# Fitting a minibinder to a DUF1667 domain-containing protein

This site on a bacterial DUF1667 domain-containing protein posed a mixed chemical problem. A binder had to satisfy exposed backbone and threonine hydroxyls, cover a nonpolar patch on a helix, and accommodate the charged side chains around them.

Target: MSKKVIITCINCPMGCEVELTVENEKIISIEGNRCPAGKEYVKEEYYNPTRILTTTMRVKNGVLPVIPVKSSKPIPKNKLKEAMIKTAEKEIEAPIRINEVLIENIVDTEADIVASRSLDKNL

Starting minibinder, 66 residues: SSNEMIDKLIELVKKYVKDPKERKEYVEQLEIIKELPTPKFQARQIAYVVLEIMSDEMREEFMEFM

Structure prediction before any mutation:
């Protein structure tokens, strides 16, 4: 039994809506892309979606009680929730510098969680 | 509730964020926040959205909602 999946290609200024026909978890046709890069984009997005994680961590003794953080590289989309939970559970000590590694190898993705900004210590 | 706040943020992202990639990714991450196990954690993630990704227009409209 086949199904139709629509993925919007972001490599093209046109924002093409690419239609995938999928059977037995495998892409059997791709329609609607206007360039070769769009075809490759939607294949990768379907088979192995990845995202830069963006979230917050708690800060002890900082001028603010939270700091924005991000993953050092894209991580599997299906690990975003677990990664958000893990980063929420940890509290870090100010001061913090931009791009400082706060968690190494988040949820076994080989990506690190790094600070998106600096945050000074409060008294 | 936290889910009502998140649903409002999703509405605002769809209304004000014009870039299709940013809109898709913001909505996806806000939907994940709805699935998180605690209201306190959800509130901190809402604060992230306000601080890092919202325009002044979105922030003002969100604060009026609250």
């Amino acid at each position: 039994m086949s199904k139709k999946v629509i993925i919007t290609c972001i490599n093209c200024p046109m924002g093409c809506e690419v239609e995938l026909t999928v059977e037995n978890e495998k892409i059997i046709s791709i329609e609607g892309n206007r360039c070769p890069a769009g075809k490759e984009y939607v294949k990768e997005e379907y088979y192995n979606p990845t995202r830069i994680l963006t979230t917050t961590m708690r800060v002890k003794n900082g001028v603010l009680p939270v700091i924005p953080v991000k993953s050092s590289k894209p991580i599997p989309k299906n690990k975003l929730k677990e990664a958000m939970i893990k980063t929420a559970e940890k509290e870090i000590e100010a001061p913090i510098r931009i791009n400082e590694v706060l968690i190494e190898n988040i949820v076994d993705t080989e990506a690190d969680i790094v600070a998106s900004r600096s945050l000074d210590k409060n008294l | 509730s936290s889910n009502e706040m998140i649903d409002k943020l999703i509405e605002l992202v769809k209304k004000y964020v014009k870039d299709p990639k940013e809109r898709k990714e913001y909505v996806e991450q806000l939907e994940i926040i709805k699935e998180l196990p605690t209201p306190k954690f959800q509130a901190r993630q809402i604060a992230y959205v306000v601080l890092e990704i919202m325009s002044d227009e979105m922030r003002e409209e969100f604060m009026e909602f609250m």

All structures were modeled, so every binding effect here is a prediction rather than a measurement. Each round mutated the best design so far and was judged against it. Residues belong to the binder unless marked as the target's.

## Round 1

With Ser2Met/Glu28Asp/Tyr48Ala, engagement with the target was predicted to be impaired, and no reliable complex emerged. Ser2 had made no lasting contact, while Glu28 in helix 2 had formed salt bridges with target Arg51 and Lys77. Tyr48 in helix 3 had hydrogen-bonded to target Thr54 and covered target Thr56 and Pro68, so losing its ring was a plausible cost.

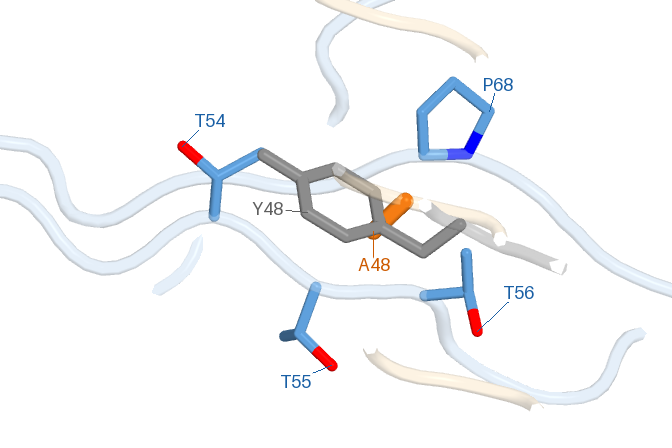
Tyr48Ala near target Thr54, Thr56 and Pro68, with the old side chain gray, the new one orange and target residues blue. These views use one predicted model apiece and draw its polar contacts as dashes; the text goes by what most predictions agree on, which may be fewer bonds.

## Round 2

When Lys21Glu/Glu35Lys/Phe41Met was introduced, predicted recognition deteriorated sharply, leaving the binding mode uncertain. Lys21 had rested on target Ile10, and Phe41 in helix 3 on target Ala88. Glu35 had paired with target Lys81, so reversing its charge may have turned attraction into repulsion.

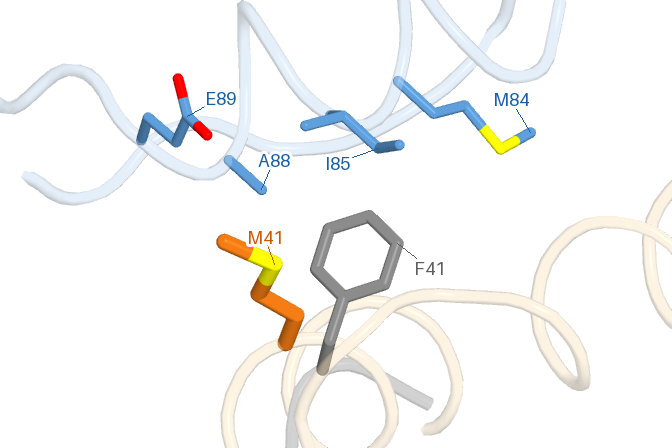
Phe41Met beside target Met84, Ile85, Ala88 and Glu89.

## Round 3

Following Lys24His/Gln29Trp/Tyr48Val, the binder was expected to bind much more weakly and could not be placed reliably. Lys24 had paired with target Glu45, and Gln29 had hydrogen-bonded to the backbone of target Ile52 and Thr54. Tryptophan probably could not reproduce that amide's bonding, while valine lacked the reach of Tyr48.

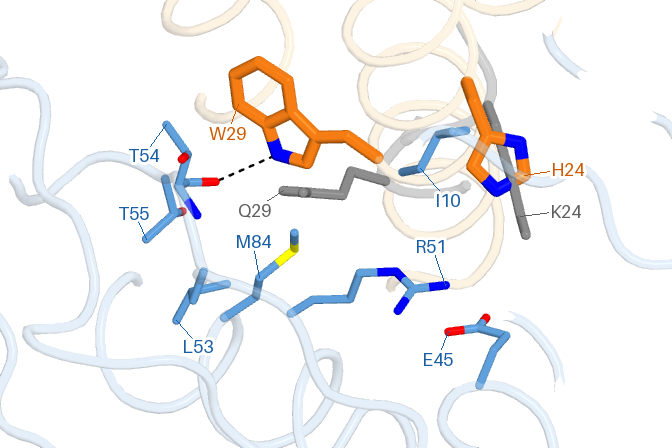
Gln29Trp and Lys24His with target Glu45, Arg51, Thr54 and Met84.

## Round 4

The variant Glu25Lys/Glu52Trp gave a predicted affinity loss and no trustworthy complex. Glu25 had lain against target Arg51, and Glu52 against target Pro68. A lysine beside that arginine may have been repelled, although the bulky tryptophan could also have contributed.

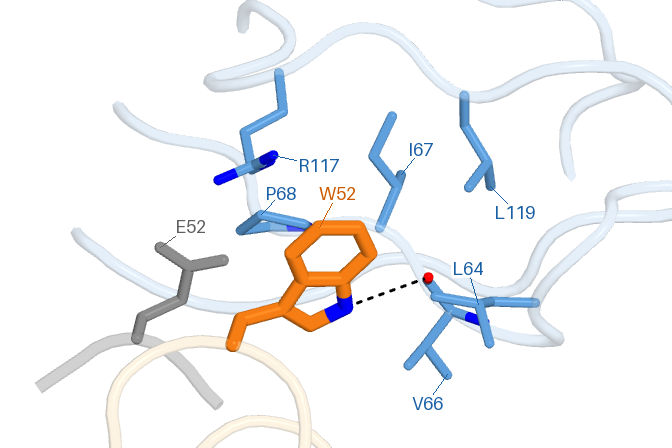
Glu52Trp near target Val66, Pro68 and Arg117.

## Round 5

Compared with the best design so far, the binder carrying Glu28Gln/Phe41Lys showed a large loss of computed affinity, with no dependable placement. Glutamine removed the charge that had attracted target Arg51 and Lys77, and lysine replaced a ring with a charge beside nonpolar target Ala88. Either could have been responsible.

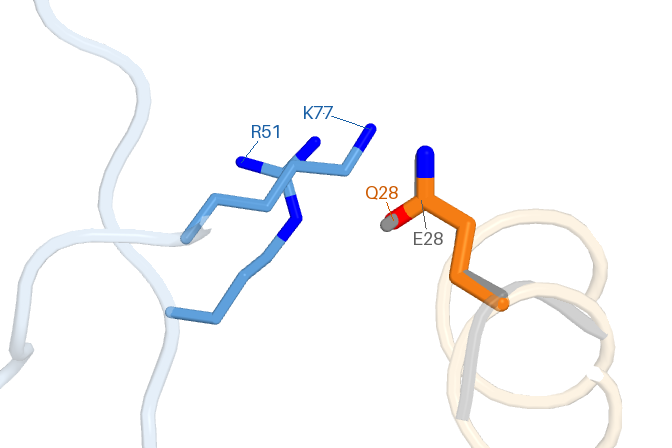
Glu28Gln laid onto the earlier design's pose, beside target Arg51 and Lys77.

## Round 6

Once the binder took on Glu28Arg/Ile33Asp, predicted engagement was severely impaired and its position became uncertain. Arginine brought positive charge to a position facing target Arg51 and Lys77, a likely source of repulsion. Aspartate put a charge where Ile33 had grazed target Met84. The starting design remained the best so far.

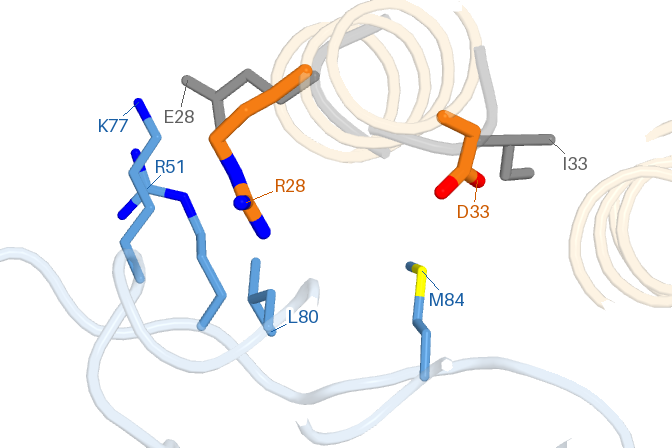
Glu28Arg and Ile33Asp laid onto the earlier design's pose, near target Arg51, Lys77 and Met84.

## Round 7

When Glu28Asp/Gln29Asn/Phe41Trp was introduced, predicted recognition improved, and this design was carried forward. The shorter Asp28 kept the salt bridges while no longer approaching the like charge of target Glu45. Asn29 preserved the backbone hydrogen bonds and added packing against target Leu53 and Thr54. Trp41 spread beyond target Ala88 to its neighbors Ile85 and Glu89.

A closer fit was the likely benefit, but no single mutation could be credited. Glu28Asp had also appeared in round 1, a reminder that each outcome belonged to the whole combination.

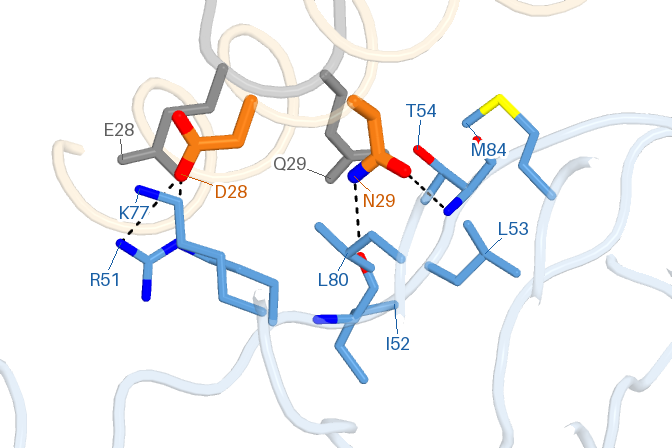
Gln29Asn and Glu28Asp with target Arg51, Ile52, Thr54 and Lys77.

## Round 8

Following Glu25Lys/Arg44Gln/Glu52Asp, the binder was expected to bind far more weakly, and no convincing complex formed. Lysine again faced target Arg51. Arg44 in helix 3 had packed against target Arg58 despite their like charges and hydrogen-bonded to the backbone of target Ala88. Glu52 had by now paired with target Arg117. The shorter replacements may not have reached these partners.

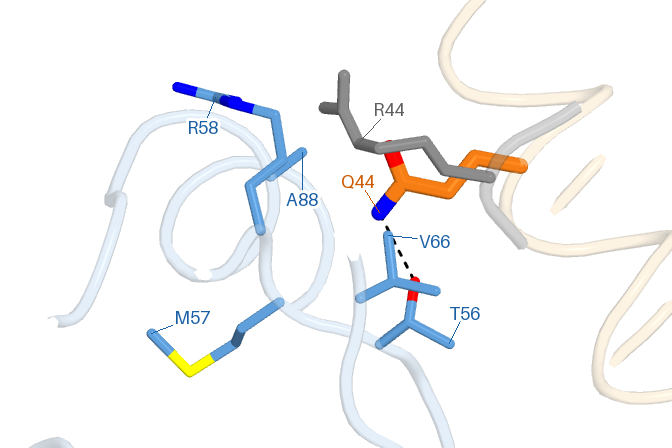
Arg44Gln near target Thr56, Arg58 and Ala88.

## Round 9

The variant Asn29Gln/Ile33Thr/Gln45Leu gave a predicted affinity loss. Gln29 retained the hydrogen bonds but lost packing with target Leu53 and Met84, suggesting that the shorter amide fitted better. Thr33 only brushed target Met84, and Leu45 traded hydrogen bonds to target Thr55 and Thr56 for glancing contact.

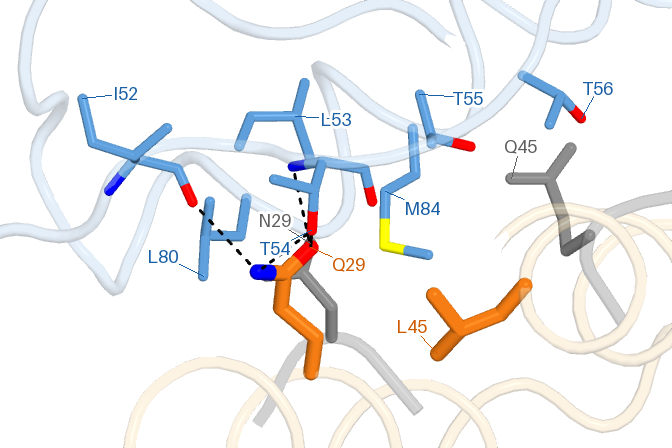
Asn29Gln and Gln45Leu with target Ile52, Leu53, Thr54 and Thr55.

## Round 10

Compared with the best design so far, the binder carrying Lys24Leu/Glu25Ser showed a gain in computed affinity and replaced it. In helix 2, Leu24 gave up a hydrogen bond to target Tyr41 and a salt bridge to target Glu45, but still packed against target Arg51, now without a like charge. That relief may have outweighed the lost bonds. Ser25 kept the hydrogen bond to the backbone of target Ile52 with a smaller, neutral side chain.

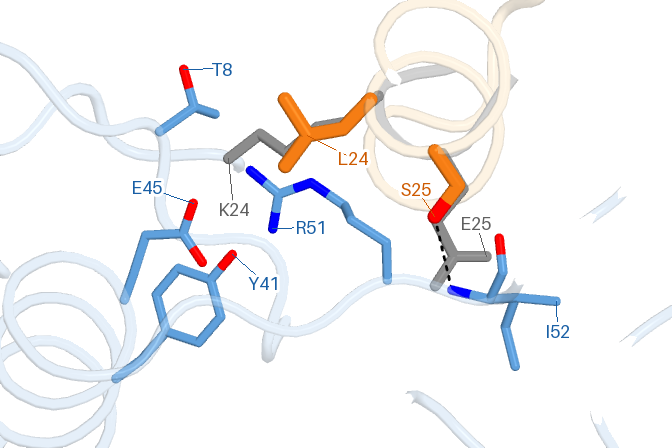
Lys24Leu and Glu25Ser near target Tyr41, Glu45, Arg51 and Ile52.

## Round 11

With Leu9Ala/Tyr48Ala/Met66Leu, predicted engagement was impaired. Positions 9 and 66 made no persistent target contact before or after. Ala48 touched target Thr56 but gave up the ring's coverage of target Thr54, Thr55 and Pro68, and Asn29 also lost contacts. This pointed toward the tyrosine, although effects on the binder's fold remained possible.

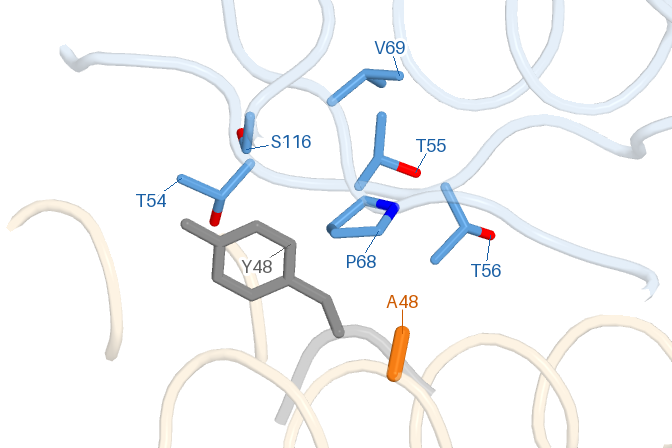
Tyr48Ala over target Thr54, Thr55, Thr56 and Pro68.

## Round 12

When Met5Leu/Ile33Thr/Ser55Asp was introduced, predicted recognition improved, and the mutations were kept. Position 5 in helix 1 and position 55 in a loop stayed out of steady contact, while Thr33 touched target Met84 less than isoleucine had. Elsewhere, Arg44 gained a hydrogen bond to the backbone of target Ala88, and Gln45 shifted its bonding from target Thr56 to target Thr54. These contacts did not clearly explain the gain.

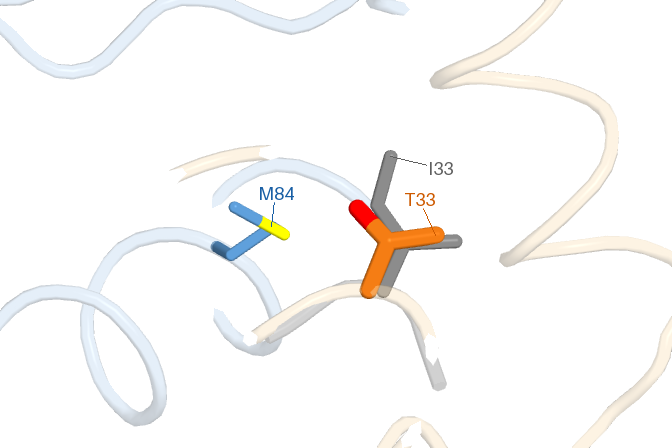
Ile33Thr beside target Met84.

## Round 13

Following Gln45Asp/Tyr48Leu, the binder was expected to bind much more weakly. Asp45 lost the hydrogen bond to the backbone of target Thr54, and Leu48 reached only target Thr56, abandoning the surface tyrosine had covered. Arg44 also lost its hydrogen bonds, suggesting that helix 3 sat less well against the target's strands.

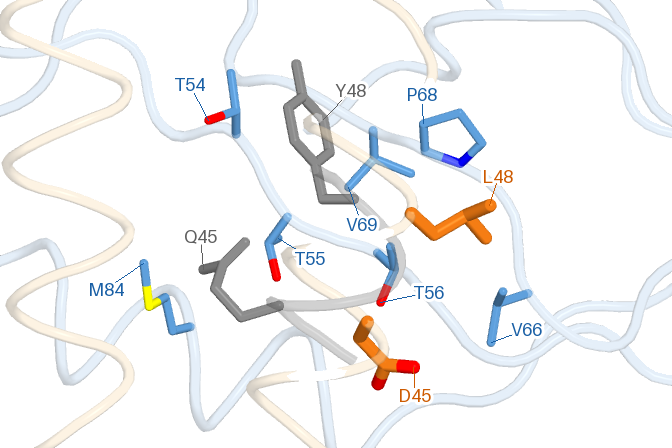
Tyr48Leu and Gln45Asp near target Thr54, Thr55, Thr56 and Pro68.

## Round 14

The variant Gln45Trp/Glu52Ser gave a predicted affinity loss. Trp45 leaned on target Thr54 without hydrogen-bonding to it. Ser52 lost the salt bridge to target Arg117 and scarcely reached target Pro68. Arg44 again lost its hydrogen bonds, perhaps because added bulk at position 45 disturbed the helix's seating.

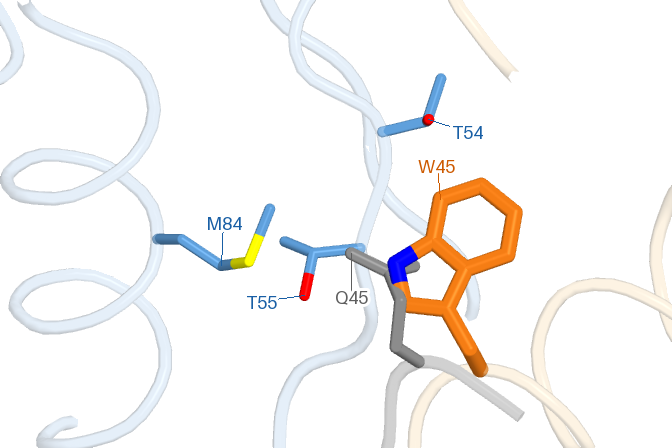
Gln45Trp beside target Thr54, Thr55 and Met84.

## Round 15

Compared with the best design so far, the binder carrying Pro20Tyr/Asn29Val showed a loss of computed affinity. Tyr20, early in helix 2, added target Thr8 to the existing contact with target Ile10. Val29 still met target Met84, but its nonpolar side chain could not hydrogen-bond to the backbone of target Ile52 and Thr54, a likely cost.

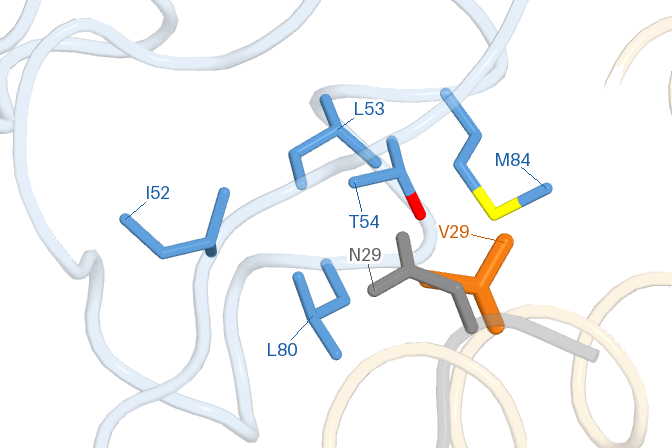
Asn29Val with target Ile52, Leu53, Thr54 and Met84.

## Round 16

Once the binder took on Asn3Leu/Gln45Gly, predicted engagement was enhanced, and this became the best design so far. Position 3 made no lasting contact either way. Gly45 surrendered the hydrogen bond to target Thr54 and only skimmed target Thr55, while Ala47 gained packing against target Thr56. Removing the side chain may have let helix 3 settle in a way that leucine, aspartate and tryptophan had not, though Leu3 could have contributed indirectly.

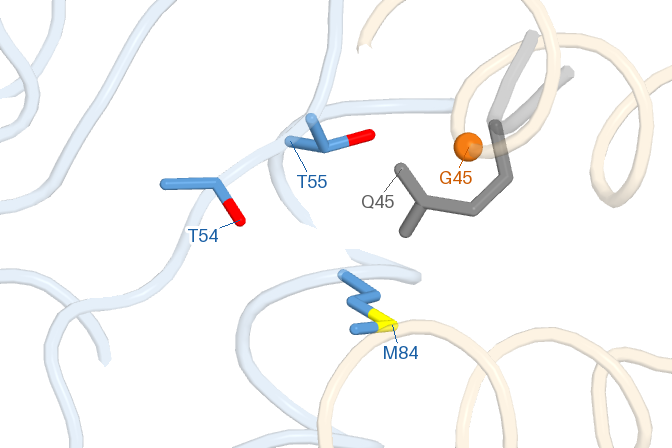
Gln45Gly near target Thr54, Thr55 and Met84.

## Round 17

When Pro20Tyr/Tyr26Leu was introduced, predicted recognition deteriorated sharply. Tyr20 again added contact with target Thr8, and position 26 remained only marginally in touch with target Thr54. Ser25 lost its hydrogen bond to target Ile52, and Ala47 left target Thr56. The local contacts did not account for so large a decline, and altered packing within the binder was possible.

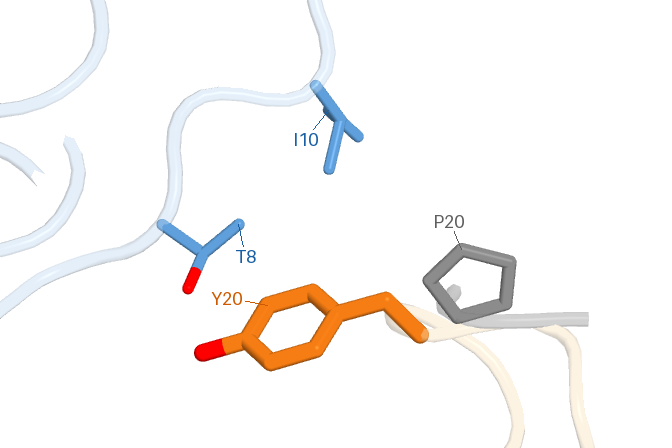
Pro20Tyr beside target Thr8 and Ile10.

## Round 18

Following Leu24Phe/Leu36Ala/Ala47Met, the binder was expected to bind far more weakly, and it shifted on the target. Phe24 still met target Arg51. Ala36, in a loop, exchanged packing on target Met84 for a backbone hydrogen bond to target Lys81. Met47 lost contact with target Thr56, perhaps being too large for that spot, and Trp41 moved off target Ile85 and Glu89.

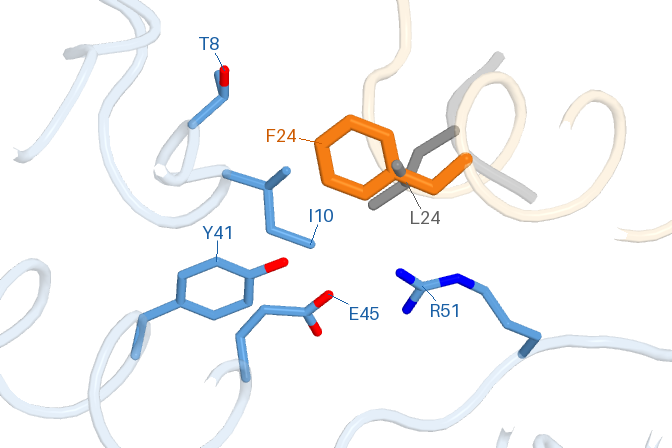
Leu24Phe near target Ile10, Tyr41, Glu45 and Arg51.

## Round 19

The variant Asn29Tyr/Ile32Leu/Glu35His gave a large predicted affinity loss. Tyr29 packed against target Thr54, Thr55 and Met84 but forfeited the backbone hydrogen bonds. Leu32 covered target Leu80, Lys81 and Met84 as isoleucine had, while His35 lost touch with target Lys81. Extra bulk apparently could not substitute for the amide, although the mutations were not tested separately.

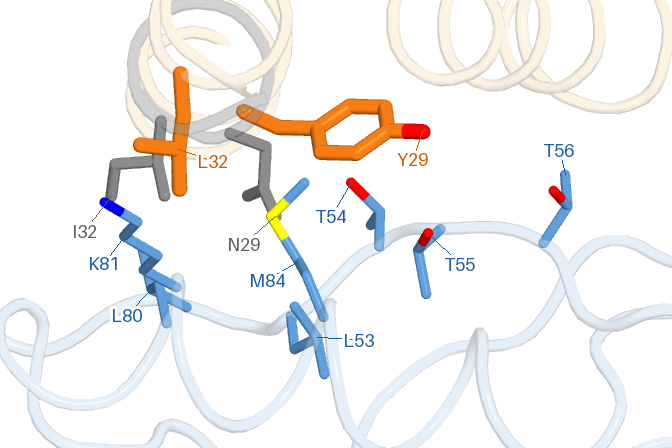
Asn29Tyr and Ile32Leu with target Thr54, Leu80, Lys81 and Met84.

## The resulting design

The best design overall came from round 16 and combined the mutations of rounds 7, 10, 12 and 16. It was predicted to bind far better than the start, with a confidently modeled interface.

Final sequence: SSLELIDKLIELVKKYVKDPKERLSYVDNLEITKELPTPKWQARGIAYVVLEIMDDEMREEFMEFM

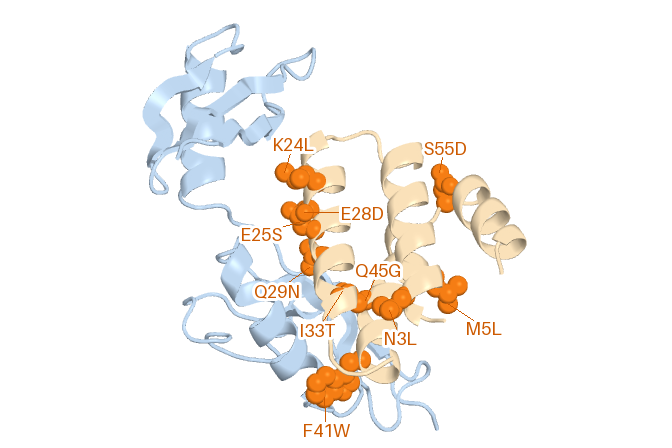
The whole final complex, with the target pale blue, the binder pale orange and side chains that differ from the start as orange spheres.

## What this target wants

Along helix 2, the predictions favored a short amide, Asn29, bonding to the backbone of target Ile52 and Thr54, and an acid, Asp28, pairing with target Arg51 and Lys77. Neutral Leu24 and Ser25 suited the surface around target Arg51, while Ile32 and the loop residue Leu36 covered target Met84.

Along helix 3, they favored broad aromatic side chains: Trp41 against target Ile85 and Ala88, and Tyr48 across target Thr54, Thr55 and Pro68. Long polar residues reached the edges, Arg44 to the backbone of target Ala88 and Glu52 to target Arg117. Small Gly45 and Ala47 suited the positions facing target Thr55 and Thr56.

The predictions disfavored positive charge facing target Arg51, nonpolar or aromatic residues at position 29, smaller residues at 48 and 52, bulk at 45 and 47, and tyrosine in place of Pro20. Because mutations were always tested in groups, these preferences remained inferences, strongest where several rounds agreed.